Substitutions in a minibinder against a Parabacteroides thioredoxin-like protein

The binder covered a patch of strands, helices and loops on a thioredoxin-like fold domain-containing protein from Parabacteroides. This surface mixed aliphatic and aromatic side chains with charged groups and backbone open to hydrogen bonding.

Target sequence: MEDSTRCTVIIFSASWCQPCHKQLPVQKEIYQKLKDKVDFVTISIDEKKTIKQWQEFVKKEELPWRSLLAYQDIAGVRGKYYVPHIPHILLVYPDGNFEPFNLWEENEINKLYALTGN

Starting minibinder, 68 residues: QVLARYRNKNSGQLFQLVRRKVRGRLRVVVVDERGRIINVSPLTDAKTGRVVPLVKINGRIAFNEEIN

Predicted complex (target, then binder):
């Protein structure tokens, strides 16, 4: 019997990233369909000087999933998870392997649905 | 000096967030069960202010669950 741990969608964003913000409605829509089977988390690459702006954005948008801040070691986070640009999304499988993932392409969304038995 | 405890959801492996002197400077680091510092970049929860380690071990991301 394989483990019961779910896939995780990791979204890299920032308070100053307008293209990232534009994707949020689609991200929320997909989350509502899959929240019982897939975890979502957003990692902000805001530097210390813009953290408050990110926190205010998260509160204002009522982000329904966890948001984490990378300010203590942004370069380390971006290097470890290979984040050359934002918006950037990773799909993390239950065993911890991961790959880049595009929520704006229907084929990628269908892959996520298929992995969750939908 | 244990600031938090975490368990890897996939493996069950335990980690601790500790404040430890590293090369003469006091730093917040993640250690394994043997007390060895592991390669992690600490993340901070935007709502609670708590540090949440998202670790990468052997090329794999380990999502950790905080335990009390």
């Amino acid at each position: 019997m394989e483990d019961s741990t779910r896939c995780t969608v990791i979204i890299f964003s920032a308070s100053w990233c307008q293209p990232c913000h534009k994707q949020l409605p689609v991200q929320k829509e997909i989350y509502q369909k899959l929240k019982d089977k897939v975890d979502f988390v957003t990692i902000s690459i805001d530097e210390k000087k813009t953290i408050k702006q990110w926190q205010e954005f998260v509160k204002k948008e009522e982000l329904p999933w966890r948001s984490l801040l990378a300010y203590q070691d942004i370069a380390g986070v971006r290097g470890k998870y290979y984040v050359p640009h934002i918006p950037h999304i990773l799909l993390v499988y239950p065993d911890g392997n991961f790959e880049p993932f595009n929520l704006w392409e229907e084929n990628e969304i269908n892959k996520l649905y298929a992995l969750t038995g939908n | 000096q244990v600031l938090a405890r975490y368990r890897n959801k996939n493996s069950g492996q335990l980690f601790q967030l500790v404040r430890r002197k590293v090369r003469g400077r006091l730093r917040v680091v993640v250690v394994d069960e043997r007390g060895r510092i592991i390669n992690v970049s600490p993340l901070t929860d935007a709502k609670t202010g708590r540090v949440v380690p998202l670790v990468k071990i052997n090329g794999r991301i380990a999502f950790n669950e905080e335990i009390n």

Every complex was predicted, and effects on binding were computed from the modelled interfaces rather than measured. Each mutant was made from, and compared with, the best design so far, called the template.

Changing the binder's Asp45 to His reduced predicted binding. In the template, this fourth-strand aspartate formed a salt bridge with target Arg66 and rested against target Leu68. Histidine is bulkier and lacks the negative charge, so losing that pairing was a plausible cause, although the mutant could not be placed reliably on the target.

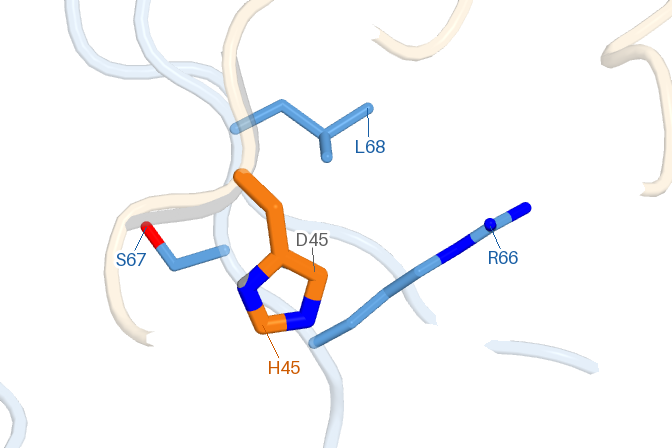
Asp45 to His beside target Arg66, Ser67 and Leu68, with the old side chain gray, the new one orange and target residues blue. Dashes in these pictures mark polar contacts in a single prediction; the discussion ignores those that don't recur across predictions.

With Lys47 to Glu, in a binder loop, predicted binding was essentially unchanged. The lysine only grazed target Val58 and Leu63, and the glutamate grazed Val58. Reversing the charge probably mattered little because neither side chain had a charged partner on the target.

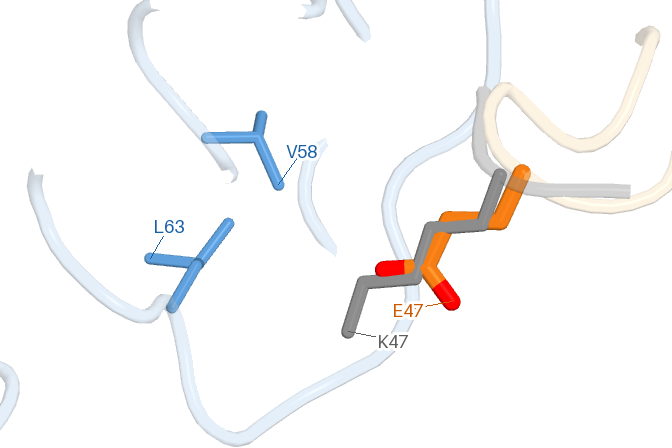
Lys47 to Glu, with target Val58 and Leu63.

The combination of Val40 to Leu, Ala46 to Ser and Ile61 to Gly was expected to hurt. Binder Val40 had only brushed the target, whereas Ala46 lay against target Ser67 and Leu69. Ile61, on the binder's sixth strand, had nestled among target Ile10, Tyr81, Val92 and Phe98. Glycine would leave that hydrophobic patch uncovered, but the mutant gave no dependable model, and the substitutions were not separated.

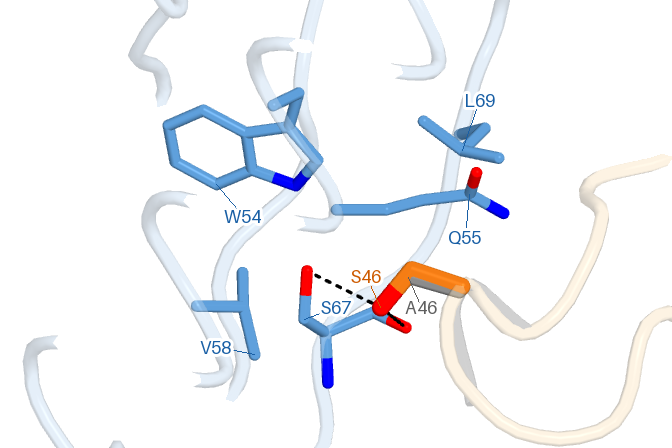
Ala46 to Ser, with target Trp54, Gln55, Val58, Ser67 and Leu69.

Ser41 to Thr, Lys56 to Asn and Ile61 to Val together left predicted binding about the same. On the binder's fourth strand, threonine kept the hydrogen bond to target Lys80 and added packing against target Val77. Asparagine gave up most of the lysine's contacts, while valine still met target Tyr81 and Phe98 but no longer Ile10 or Val92. Gains and losses may have balanced, and the template stayed as it was.

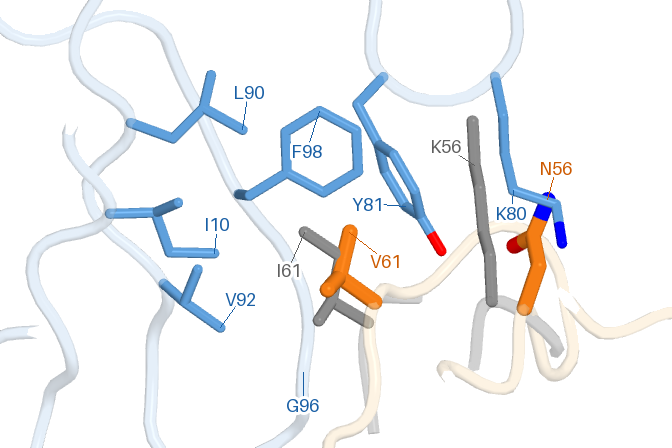
Ile61 to Val and Lys56 to Asn, with target residues including Ile10, Lys80, Tyr81, Val92 and Phe98.

Predicted binding fell with Asn10 to Glu, Asp45 to Ser and Ala46 to Gly. The binder's Asn10 had hydrogen-bonded to the backbone of target Pro94, its Asp45 had paired with target Arg66, and its Ala46 had bonded backbone to backbone with target Ser67. The mutant's placement was uncertain, but a missing salt bridge or a loop loosened by glycine could have contributed.

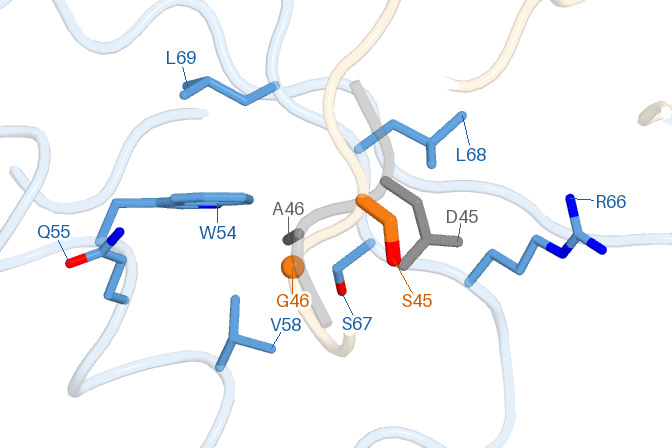
Ala46 to Gly and Asp45 to Ser, with target residues including Gln55, Arg66, Ser67 and Leu68.

Pairing Asp45 to Leu with Leu54 to Gly was expected to hurt. Leu54, on the binder's fifth strand, had leaned on target Tyr81. Glycine offers no such packing and tends to destabilize strands, while leucine cannot replace aspartate's attraction to target Arg66. Without a trustworthy model of the complex, either explanation remained possible.

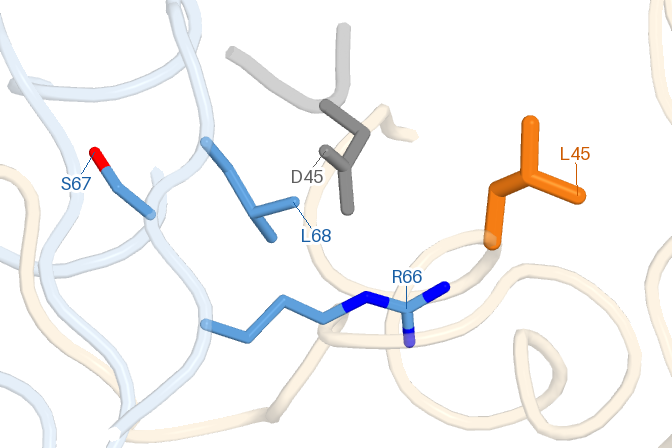
Asp45 to Leu, laid onto the earlier design's pose, with target Arg66, Ser67 and Leu68.

Lys9 to Phe with Leu43 to Pro sharply reduced predicted binding. The binder's loop residue Lys9 had formed a salt bridge with target Asp39, and its Leu43 had sat against target Ile43, Leu68 and Ala70. No clear binding mode emerged. Proline fits strands poorly and may have distorted the fourth strand beside binder Thr44, whose backbone bonded to target Leu69, though the lysine's replacement could also have mattered.

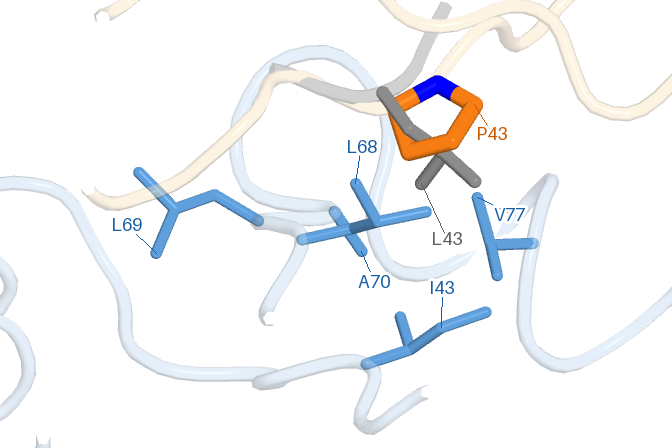
Leu43 to Pro, with target Ile43, Leu68, Leu69, Ala70 and Val77.

Val28 to Arg with Phe63 to Leu improved predicted binding. Position 28, on the binder's third strand, made no lasting target contact with either side chain. On the sixth strand, phenylalanine had only skimmed target Arg66, whereas leucine settled against target Val41 and Leu68. The smaller, more flexible side chain may have fitted this nonpolar spot better, but neither substitution was tested alone. Both were carried into the new template.

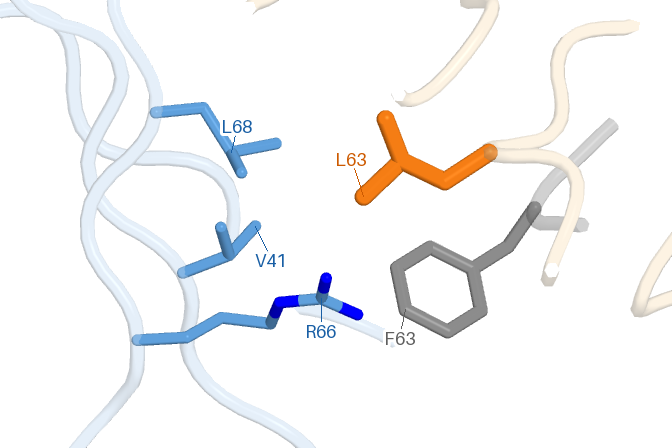
Phe63 to Leu, with target Val41, Arg66 and Leu68.

A mutant carrying Lys9 to Tyr and Leu43 to Phe was expected to hurt binding badly. Aromatic rings replaced both the charged partner of target Asp39 and the leucine lying against target Ile43, Leu68 and Ala70. The complex could not be modelled with confidence, so the contacts did not reveal which change was costly.

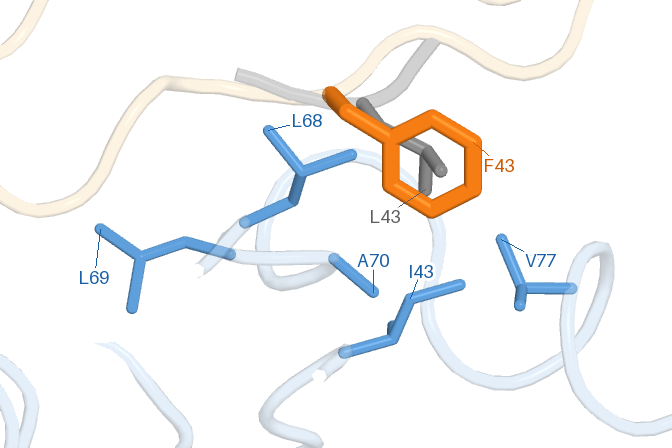
Leu43 to Phe, with target Ile43, Leu68, Leu69, Ala70 and Val77.

Predicted binding was reduced by Asn8 to His, Arg60 to Thr and Ile61 to Val. Binder position 8 had no stable target contact before or after. Binder Arg60 had held target Asp95 through a salt bridge and a hydrogen bond to its backbone, and threonine kept neither. Valine lost the packing against target Val92. Since valine had been tolerated in an earlier combination, the arginine's loss seemed the likelier cause.

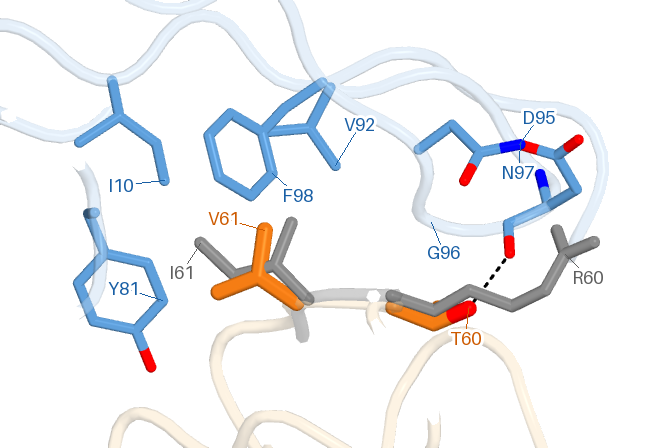
Ile61 to Val and Arg60 to Thr, with target residues including Tyr81, Val92, Asp95, Gly96 and Phe98.

Together, Lys9 to Asn, Asn10 to Phe and Ser41 to Met greatly reduced predicted binding. The binder loop lost the side chains that had bonded to target Asp39 and Pro94, and a long methionine replaced a serine in light contact with target Val77, Lys80 and Tyr81. Lost polar contacts or crowding were possible reasons, but the mutant's position was too uncertain to tell.

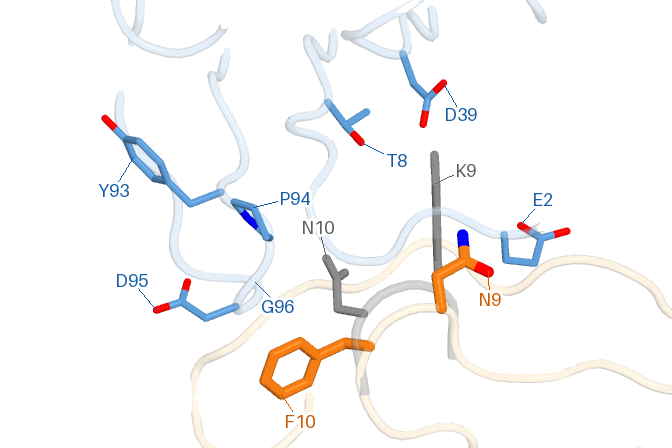
Asn10 to Phe and Lys9 to Asn, with target residues including Asp39, Tyr93, Pro94 and Asp95.

On its own, Asn64 to Leu greatly improved predicted binding. Neither residue at this binder loop position touched the target consistently, so direct contacts did not explain the result. Elsewhere, binder Asn10 gained a hydrogen bond to the backbone of target Arg6, and binder Ser41 gained one to target Asp73, while bonds to target Gln55 and Gln72 were lost. Leucine may have acted indirectly, through the binder's shape or seating. This mutant became the template.

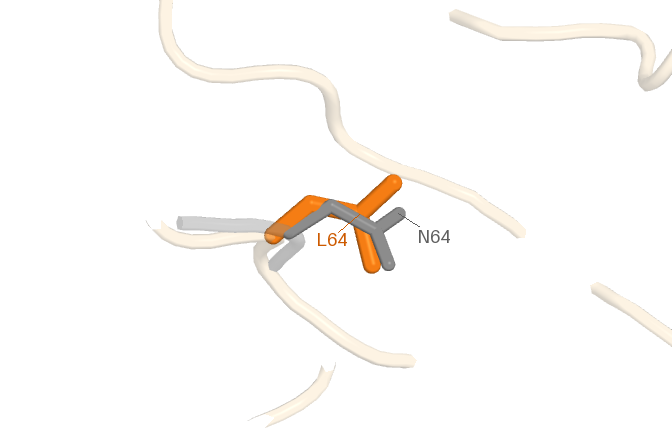
Asn64 to Leu, with no target residue close enough to be drawn.

Little changed in predicted binding with Lys9 to Met, Val40 to Lys and Leu43 to Phe. The salt bridge to target Asp39 disappeared, and binder Lys40 found no steady partner. Phenylalanine still lay against target Ile43, Leu68 and Ala70 and also reached Val77 and Tyr81. Thus neither this ring nor the loss of binder Lys9 was always harmful; the earlier drop may have depended on tyrosine at position 9 or on the older template. The substitutions were not kept.

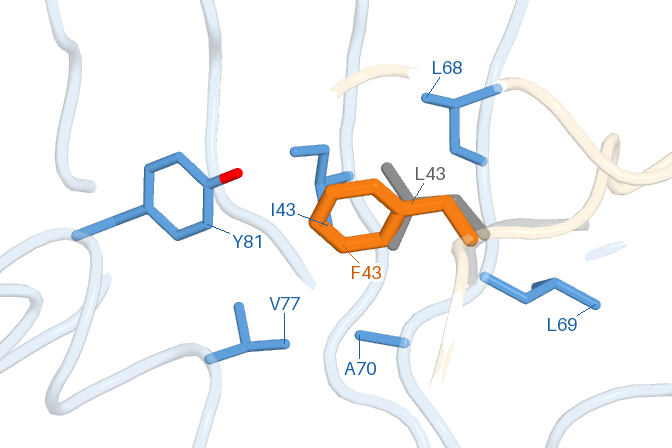
Leu43 to Phe, with target Ile43, Leu68, Leu69, Ala70, Val77 and Tyr81.

Leu43 to Trp, Ala46 to Val and Val52 to Tyr were together expected to hurt severely. Each larger side chain found contacts: tryptophan extended to target Val77 and Tyr81, valine to target Gln55 and Leu69, and tyrosine to target Arg66. However, binder Val55 and Lys56 lost their backbone hydrogen bonds to target Tyr81. The combined bulk may have displaced the fifth strand, costing more than the added packing supplied.

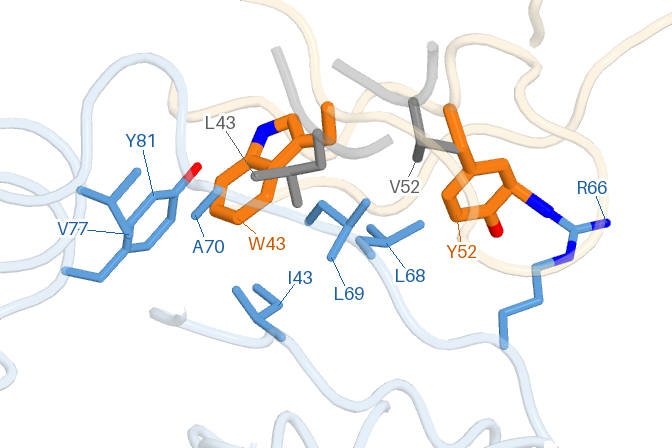
Leu43 to Trp and Val52 to Tyr, with target residues including Ile43, Arg66, Leu68, Val77 and Tyr81.

After Gly59 to Asn, Arg60 to Lys and Ile61 to Leu, predicted binding held roughly steady. Binder loop position 59 remained at the fringe of the interface. Lysine kept a hydrogen bond to target Asn97 but lost the links to target Asp95, while leucine covered target Tyr81, Val92 and Phe98 and added Ile10. Broader hydrophobic packing may have offset the polar losses. The template was retained.

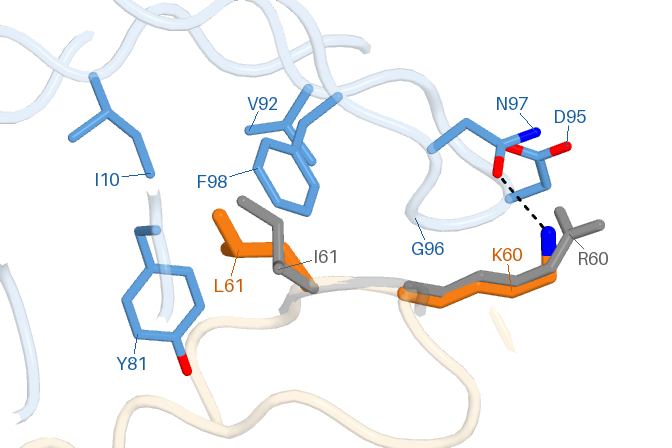
Ile61 to Leu and Arg60 to Lys, with target residues including Ile10, Tyr81, Val92, Asp95, Asn97 and Phe98.

The set of Val40 to Ser, Pro42 to Leu and Ala46 to Gln was expected to help. Binder positions 40 and 42 touched the target only lightly, before and after. Glutamine preserved the backbone pairing with target Ser67, traded packing on target Trp54 and Val58 for Gln55 and Leu69, and bonded to Gln55 through its own backbone. Binder Arg28 also gained a hydrogen bond to target Gln72. A better loop fit or removal of proline from the strand could have contributed, and all three substitutions passed into the template.

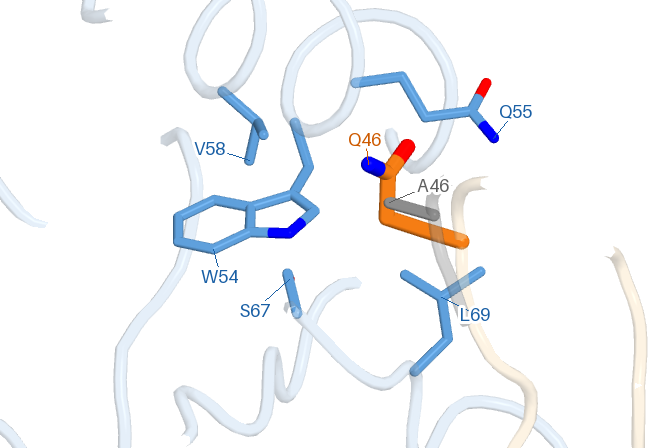
Ala46 to Gln, with target Trp54, Gln55, Val58, Ser67 and Leu69.

Asp45 to Ser alone left predicted binding much as it was. In this template the binder's aspartate rested against target Leu68 without a salt bridge to target Arg66, and serine made glancing contact with target Ser67 and Leu68. The charge had perhaps become dispensable, unlike in the starting design, where the bridge was present and every mutant replacing Asp45 ranked lower. Serine was not adopted.

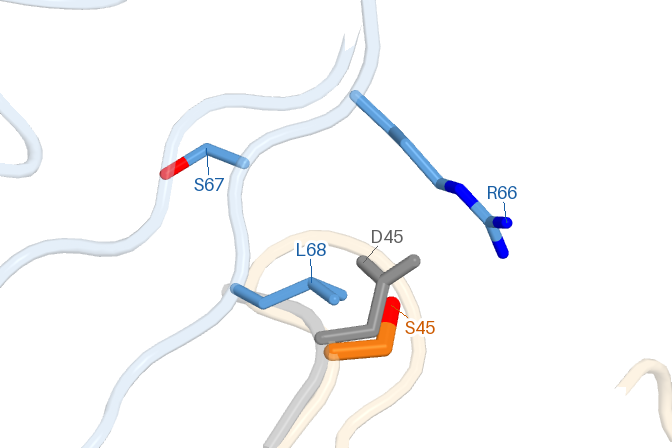
Asp45 to Ser, with target Arg66, Ser67 and Leu68.

The best design overall carried Val28 to Arg, Val40 to Ser, Pro42 to Leu, Ala46 to Gln, Phe63 to Leu and Asn64 to Leu. Its predicted binding was far better than that of the start, and its interface was modelled with confidence.

Final sequence: QVLARYRNKNSGQLFQLVRRKVRGRLRRVVVDERGRIINSSLLTDQKTGRVVPLVKINGRIALLEEIN

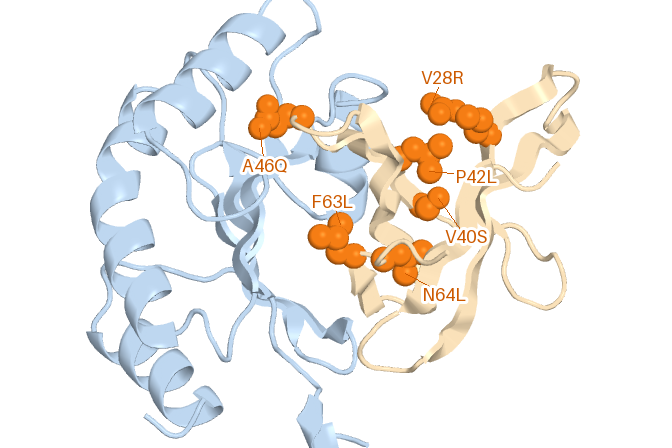
The whole final complex, with the target pale blue, the binder pale orange and side chains that differ from the start as orange spheres.

The predictions favored a binder whose strands presented medium-sized hydrophobic side chains: Leu43 against target Ile43, Leu68 and Ala70; Leu54 against target Tyr81; Ile61 against target Tyr81, Val92 and Phe98; and Leu63 against target Val41 and Leu68. In some combinations, binder position 43 accepted phenylalanine and position 61 accepted leucine or valine. Leucine was also strongly favored over asparagine at binder position 64, despite lacking steady target contact.

Backbone hydrogen bonds from binder positions 44, 46 and 61 to target Leu69, Ser67 and Gly96 framed this packing. The preferred design also placed glutamine at 46 against target Gln55, arginine at 60 by target Asp95 and lysine at 9 by target Asp39, though neither salt bridge was indispensable. Mostly on the evidence of combined substitutions, the predictions favored avoiding glycine at binder positions 46, 54 and 61, proline at 43, aromatic residues at 9 and 10, simultaneous enlargement of 43, 46 and 52, and removal of Asp45 while it paired with target Arg66.